# Side-chain swaps in a minibinder against a TetR-type protein

Target, an HTH TetR-type domain-containing protein from Ktedonobacterales: MSRLREQNKQRTFEQIQRAAKDLFERKGYAATTTREIAEEAQIATGTLFLYVQDKAELLLLIYANAIGKLMDATFATVPEDRPLPELLLHIFGPFFELYGRHPENARHFLKELLFHEDDHSRSQQVGLQNEEFIQRLAHIIQRAQERGEIRQDVDPQQAAGSFFAIYFATVTAWLGSFLVMDSASLEQLRSLFELQIRGMLPPDTASAMETM

Starting binder, 74 residues: GDDDDDDDEKDKLLKIFSIAMAKAVFRIFFDRSEEAKKEALKALDDAEKEFEKRGAPKRAQFHLKQFRSMVESS

Modelled complex:
């Protein structure tokens, strides 16, 4: 009995998430109401509020799920035989594609991630995902360091945090409409990463690059 | 309704935050001049004052402080 009730609750919660995701993608986050989500999920509006406080919580959850899946997929396929700038684009590029599918929804996600007051649990979930991302990136940077691509006195965790900060600031400026992200934008991101990596190169390699 | 009014406030906060981020990124990676540094630091200062005045969550204020440190050390 208790196990079946928990399985049914999980199925209903998944239905709610699918309904919200579909509506947010078709109509936009702002135009979607919790009543419409409940109707599409085939539940009463009151039942919806047994699972979430508001639609912002659903938006945060939908993006947290997508980010988690994308993080696992990208890190599982990192082509570590390639130079570090290419690895960084492999890892970060797909997130720009994720947000670019529905930029206005991603903008609302960023607003709620930063400023949602009533329940910090979903913002904390994304924060923990970001910490895990940085840790996994640090392992890749450590292996690049072991290969001689980065000088030995660089702290891989600190370097990973720096690359994540570049990414986060770029996404924020883009979604806030102060940067244009177009077909050339990933090459611009590559250039930003390359500048950062240049400060981390062994002295012989750094001198050669600077004279070019 | 009520969520829309709260969303309008978050929209203002995001605009302020995004300006500071754009200027920080521009200073760190495109224009290393002292003028660009002053502009980035001013945008971060203005954002910090507005966030404090409006009671923005501490996590948002923490992000501003992180980028201030990056700009100051660059």
């Amino acid at each position: 009995m208790s196990r079946l009730r928990e399985q049914n609750k999980q199925r209903t919660f998944e239905q709610i998430q699918r309904a919200a995701k579909d509506l947010f993608e078709r109509k936009g986050y702002a135009a979607t109401t919790t009543r419409e989500i409940a109707e599409e999920a085939q539940i009463a509006t009151g039942t919806l509020f047994l699972y979430v406080q508001d639609k912002a919580e659903l938006l945060l959850l939908i993006y947290a799920n997508a980010i988690g899946k994308l993080m696992d997929a990208t890190f599982a396929t990192v082509p570590e035989d390639r130079p570090l700038p290419e690895l960084l684009l492999h890892i970060f590029g797909p997130f720009f594609e994720l947000y670019g599918r529905h930029p206005e929804n991603a903008r609302h996600f960023l607003k709620e991630l930063l400023f949602h007051e009533d329940d910090h649990s979903r913002s904390q979930q994304v924060g923990l995902q970001n910490e895990e991302f940085i840790q996994r990136l640090a392992h890749i940077i450590q292996r690049a360091q072991e290969r001689g691509e980065i000088r030995q006195d660089v702290d891989p965790q600190q370097a990973a945090g720096s690359f994540f900060a570049i990414y986060f600031a770029t996404v924020t400026a883009w979604l806030g409409s102060f940067l244009v992200m177009d077909s050339a934008s990933l090459e611009q991101l590559r250039s930003l990463f390359e500048l950062q990596i240049r400060g981390m190169l062994p002295p012989d390699t750094a001198s050669a690059m600077e004279t070019m | 309704g009520d969520d829309d009014d709260d969303d309008d406030e978050k929209d203002k906060l995001l605009k302020i935050f995004s300006i500071a981020m754009a200027k920080a990124v521009f200073r760190i990676f495109f224009d290393r001049s002292e003028e660009a540094k002053k502009e980035a630091l001013k945008a971060l200062d203005d954002a910090e004052k507005e966030f404090e005045k409006r009671g923005a969550p501490k996590r948002a204020q923490f992000h501003l402080k992180q980028f201030r440190s990056m700009v100051e050390s660059s």

The site combines a charged patch (target R107, K111 and E112) with a largely nonpolar surface that includes target L114, F115, F168, F178 and L192. The binder covers it mainly with helices 1 and 3. All structures and binding outcomes here are computed rather than measured. Each variant is built on, and compared with, the baseline, the best design so far.

## The charged patch and the loop at target H116

The first variant, I19N with A60K, scores below the starting binder. Binder N19 still meets target F178, while K60 trades contact with target F115 for L114, a backbone hydrogen bond to H116 and a salt bridge to D119. These links may not repay the loss of nonpolar packing, though either swap could be responsible.

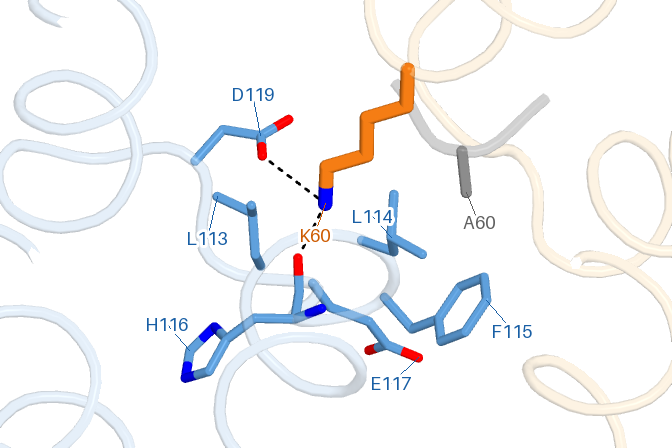
Binder swap A60K near target L114, F115, H116 and D119, with the old side chain gray, the new one orange and target residues blue. Each close-up shows one of several predicted models, with close polar atoms joined by dashes; the text counts only contacts that most of the models share.

D7Y leaves predicted binding about unchanged. The tyrosine only grazes target K111, giving up a salt bridge but also removing a negative charge near target E112. The two effects may cancel.

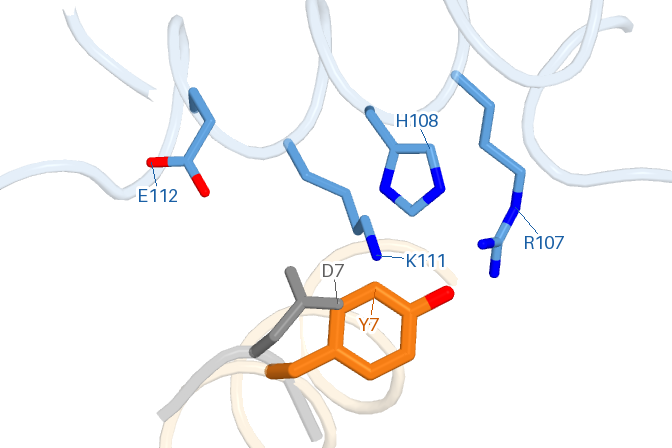
Binder swap D7Y beside target K111 and E112.

D7Q with K10H is disfavored by the calculation. Binder Q7 hydrogen-bonds to target K111 in place of the salt bridge. H10 keeps target F115 but loses the lysine's packing against K111 and E112 and its salt bridge to E112. Since position 7 tolerates tyrosine, K10H is the likelier cause.

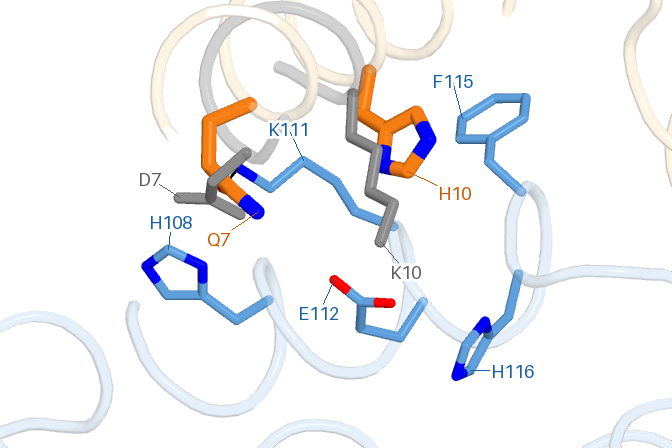
Binder swaps K10H and D7Q near target K111, E112 and F115.

D11Y with R59L is a far poorer predicted binder, and the starting design remains the baseline. The complex cannot be modelled reliably. Binder D11 had formed salt bridges with target R107 and K111, and R59 had hydrogen-bonded to the backbone of target L113, L114 and H116. Neither replacement has the chemistry to reproduce those bonds.

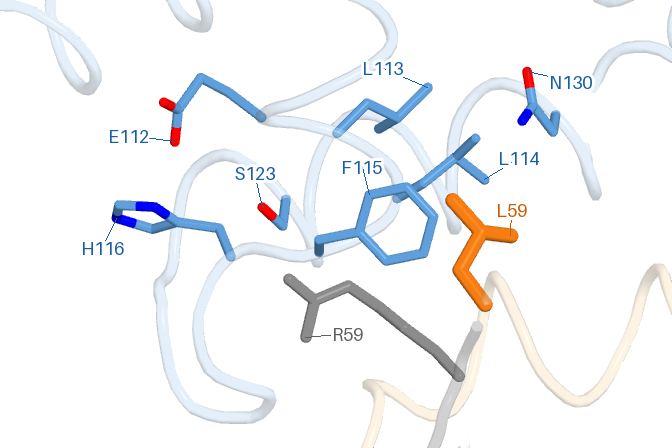
Binder swap R59L near target L113, L114 and H116.

## The central nonpolar surface

I19Y is predicted to boost binding and becomes the baseline. Both side chains rest against target F178, so the gain comes with no new partner. An aromatic ring may simply fit that phenylalanine better.

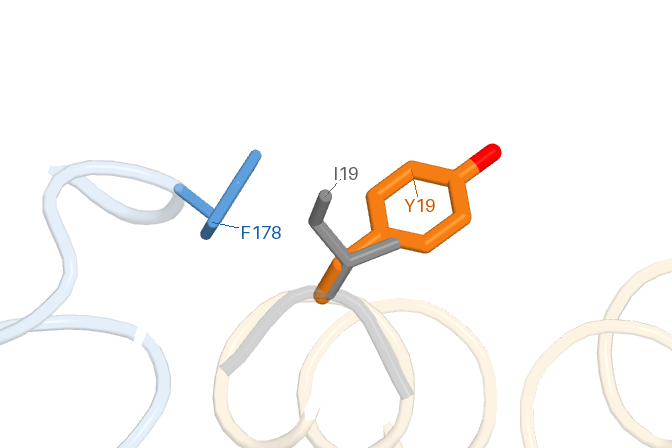
Binder swap I19Y beside target F178.

F17V with F29W is inferior by the score. Binder F17 had spanned target L114, F168 and T172, whereas valine reaches only F115. W29 keeps the same target partners, I166, L192 and L195, which suggests that the cost lies in shrinking position 17.

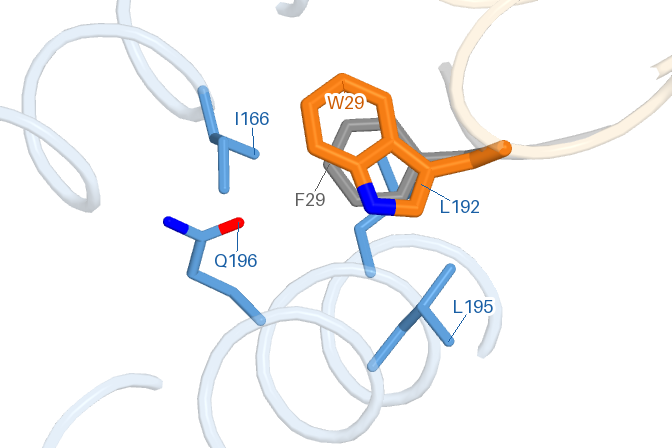
Binder swap F29W near target I166, L192 and L195.

L14Q, S18V and F51Y together score far below the baseline, and the binder shifts on the site. Q14 keeps target F115 but loses R107 and L110. V18 loses the serine's packing and its hydrogen bond to the target T172 backbone, and Y51 only skims target F115. No single swap can be blamed.

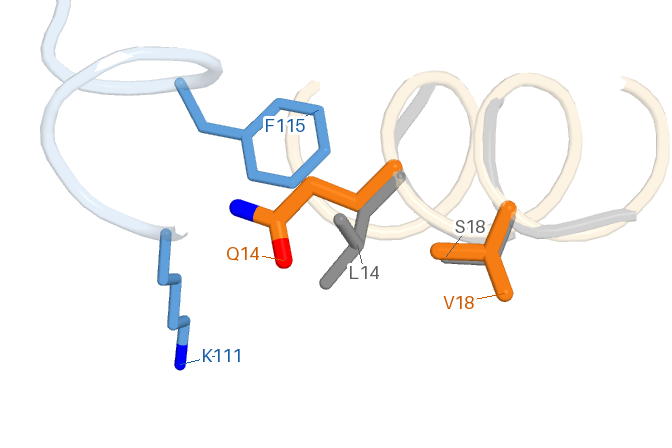
Binder swaps L14Q and S18V with target K111 and F115, the old binder superimposed on the new pose.

Q66V scores level with the baseline and is not kept. Glutamine and valine both make only marginal contact with target A165, consistent with a peripheral position.

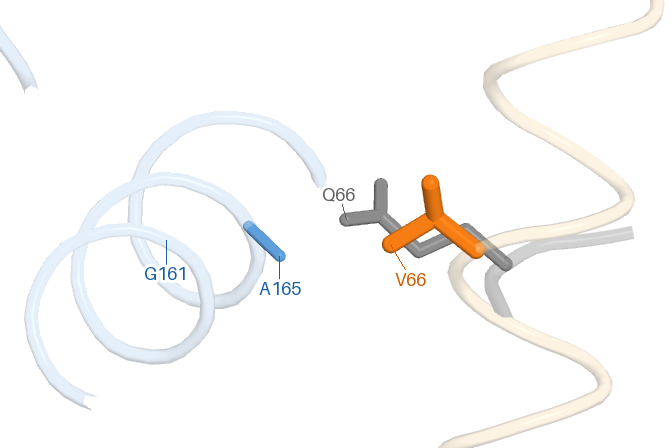
Binder swap Q66V near target G161 and A165.

L13F with R59Y is predicted to diminish binding. Binder position 13 stays against target F115. Y59 lies against target L113, V126 and F168 and hydrogen-bonds to N130, but gives up the arginine's bonds to the target backbone at L113 and H116. That exchange may be unfavorable, or the bulkier F13 may disturb neighboring packing.

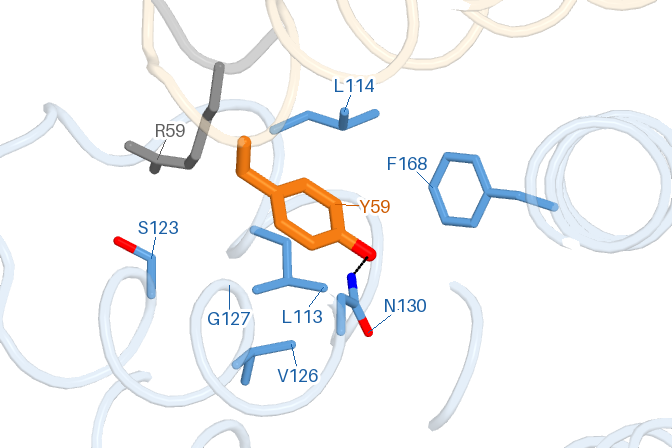
Binder swap R59Y among target L113, V126, N130 and F168.

The combination of D11W, F17R and A22Y is strongly disfavored, and no dependable binding mode emerges. It removes the salt bridges to target R107 and K111, puts a charge where a ring met target L114 and F168, and enlarges a small residue beside target F178. Any of these could contribute.

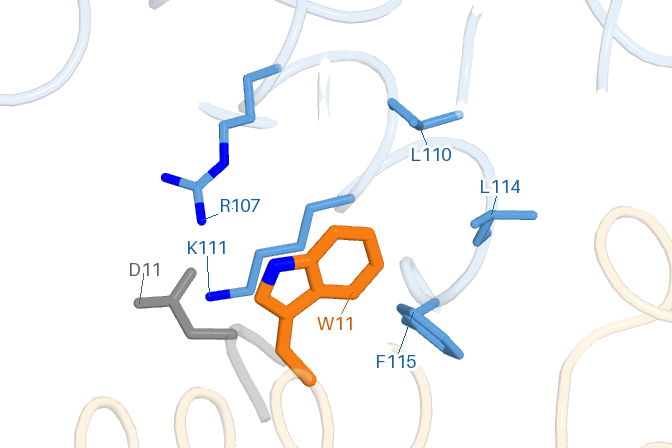
Binder swap D11W near target R107 and K111.

L14F with F29A is superior by the score, and both swaps are carried forward. Binder F14 keeps the leucine's contacts with target R107, L110 and F115 and adds K111, L114, T172, L175 and G176. A29 retains target L192 but loses I166 and L195. Fuller packing at position 14 is a plausible explanation, although neither swap is tested alone.

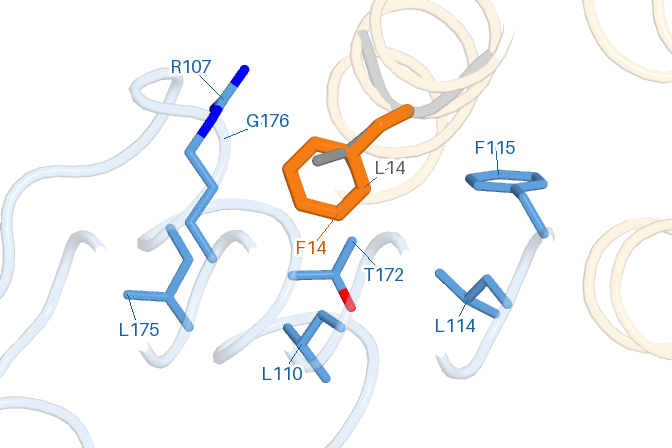
Binder swap L14F among target L110, L114, F115, L175 and G176.

## The target surface from S162 to Q196

F30K yields a better predicted binder and the next baseline. The phenylalanine had touched target Q188, while the lysine has no stable partner. Elsewhere, binder A22 gains target A173, binder F26 gains target L179, and binder R32 hydrogen-bonds to the target L192 backbone, although several contacts with target T172 disappear. The benefit may be indirect, with the end of helix 1 settling differently.

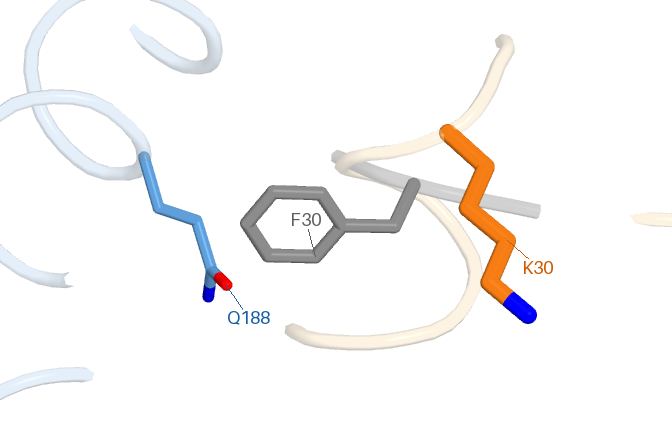
Binder swap F30K near target Q188.

L13M, S18A and I28L are jointly favored by the calculation, and all enter the baseline. M13 stays on target F115, A18 adds target T172 to its F178 contact, and L28 eases away from target L192. The backbone of binder A29 also gains a hydrogen bond to target S191. Alanine may suit the close packing at position 18, but the credit cannot be divided.

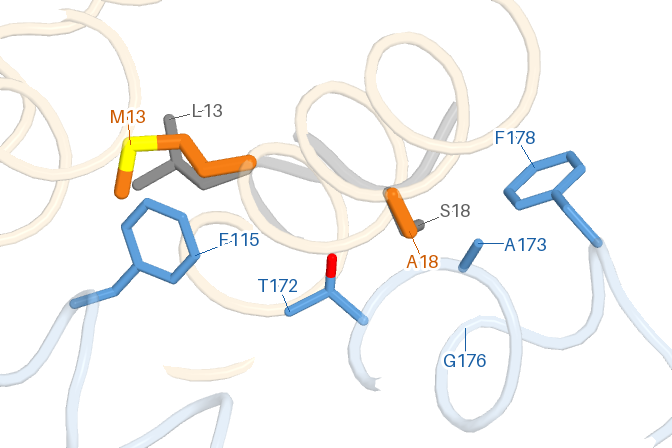
Binder swaps S18A and L13M with target F115, T172 and F178.

M70I scores below this baseline. Methionine reaches target S162, I166 and Q196, while isoleucine meets only S162. The longer, unbranched chain probably spans this surface more easily.

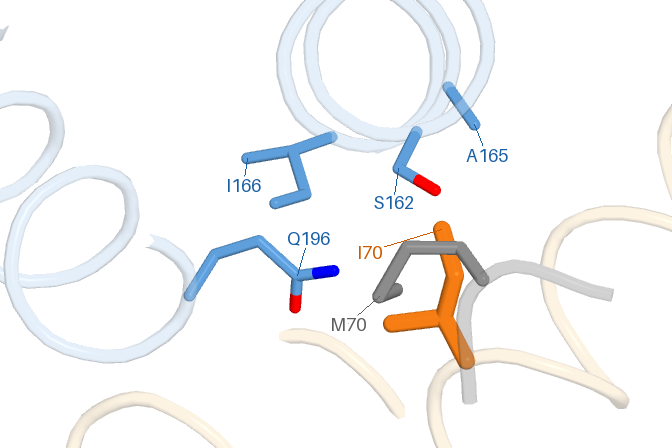
Binder swap M70I near target S162, I166 and Q196.

## Binder helix 1 around target K111 and F115

F17R alone is predicted to diminish binding sharply. Packing against target L114, F168 and T172 vanishes, and the arginine finds no lasting contact. A charged group appears poorly suited to this largely nonpolar patch.

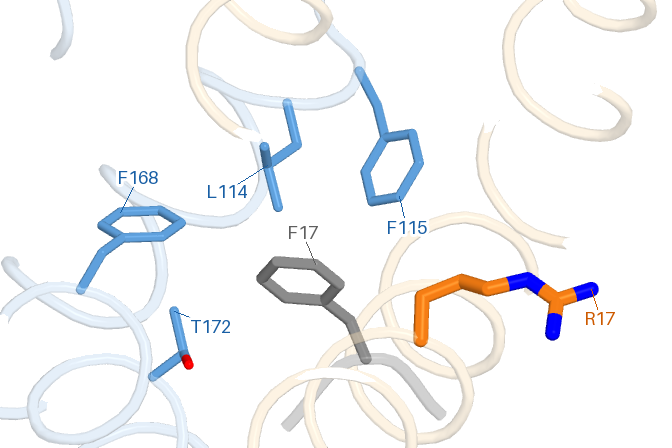
Binder swap F17R near target L114, F168 and T172.

F14H, R59N and M70I together are far inferior by the score. H14 loses target L110, L114, L175 and G176. N59 hydrogen-bonds to the backbone of target L113, a residue the arginine had leaned against, and I70 again reaches only target S162. The drop exceeds that of M70I alone, implicating the other swaps, perhaps chiefly the smaller, more polar ring at position 14.

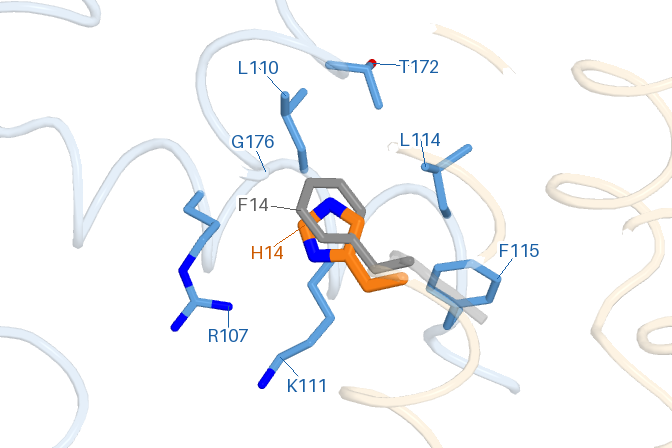
Binder swap F14H among target R107, L110, L114 and F115.

D7E scores about the same as the baseline and is not adopted. The longer acid forms a salt bridge with target K111 but remains near the negative charge of target E112, which may limit its value.

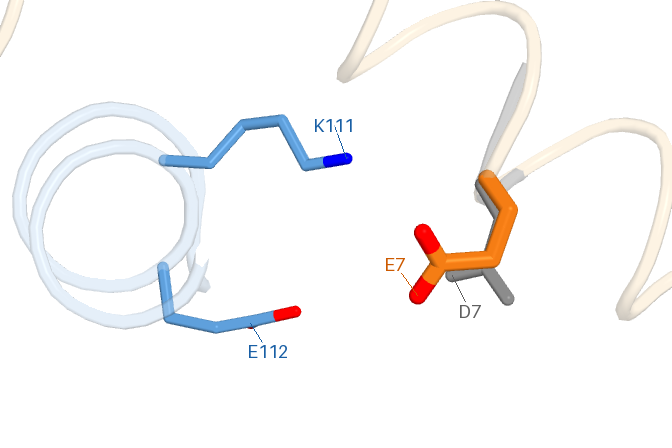
Binder swap D7E beside target K111 and E112.

## The whole interface

The best design carries L13M, L14F, S18A, I19Y, I28L, F29A and F30K. It scores far above the start, and its interface is predicted with confidence.

Its sequence: GDDDDDDDEKDKMFKIFAYAMAKAVFRLAKDRSEEAKKEALKALDDAEKEFEKRGAPKRAQFHLKQFRSMVESS

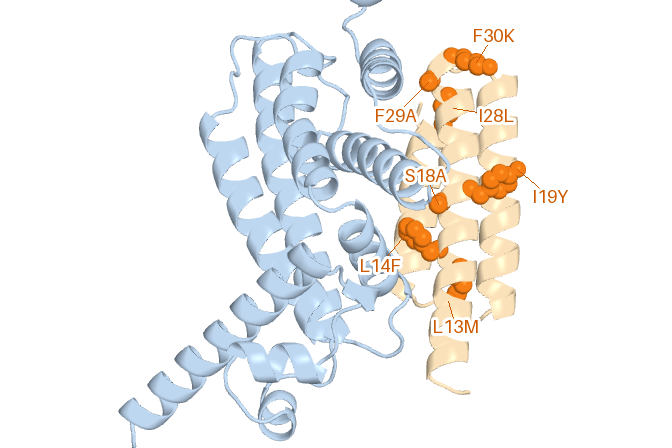
The final complex, with the target pale blue, the binder pale orange and side chains that differ from the start as orange spheres.

The predictions favor an aromatic core on binder helix 1: F14 between target L110, L114 and L175, F17 against target L114, F168 and T172, and Y19 on target F178. Around it, the best design places a small A18 against target T172 and nonpolar M13, F51 and A60 against target F115. Flexible methionine is preferred to isoleucine at binder position 70. Bulky rings appear unnecessary at positions 29 and 30, and positions 7 and 66 tolerate the single swaps tried.

The calculations also favor keeping binder K10 and D11 opposite target E112 and K111, and binder R59 beside target L113, although that evidence comes only from combined swaps. They argue most clearly against arginine at position 17. Less directly, they disfavor a small residue there, polar replacements at 14, asparagine at 19 and lysine at 60.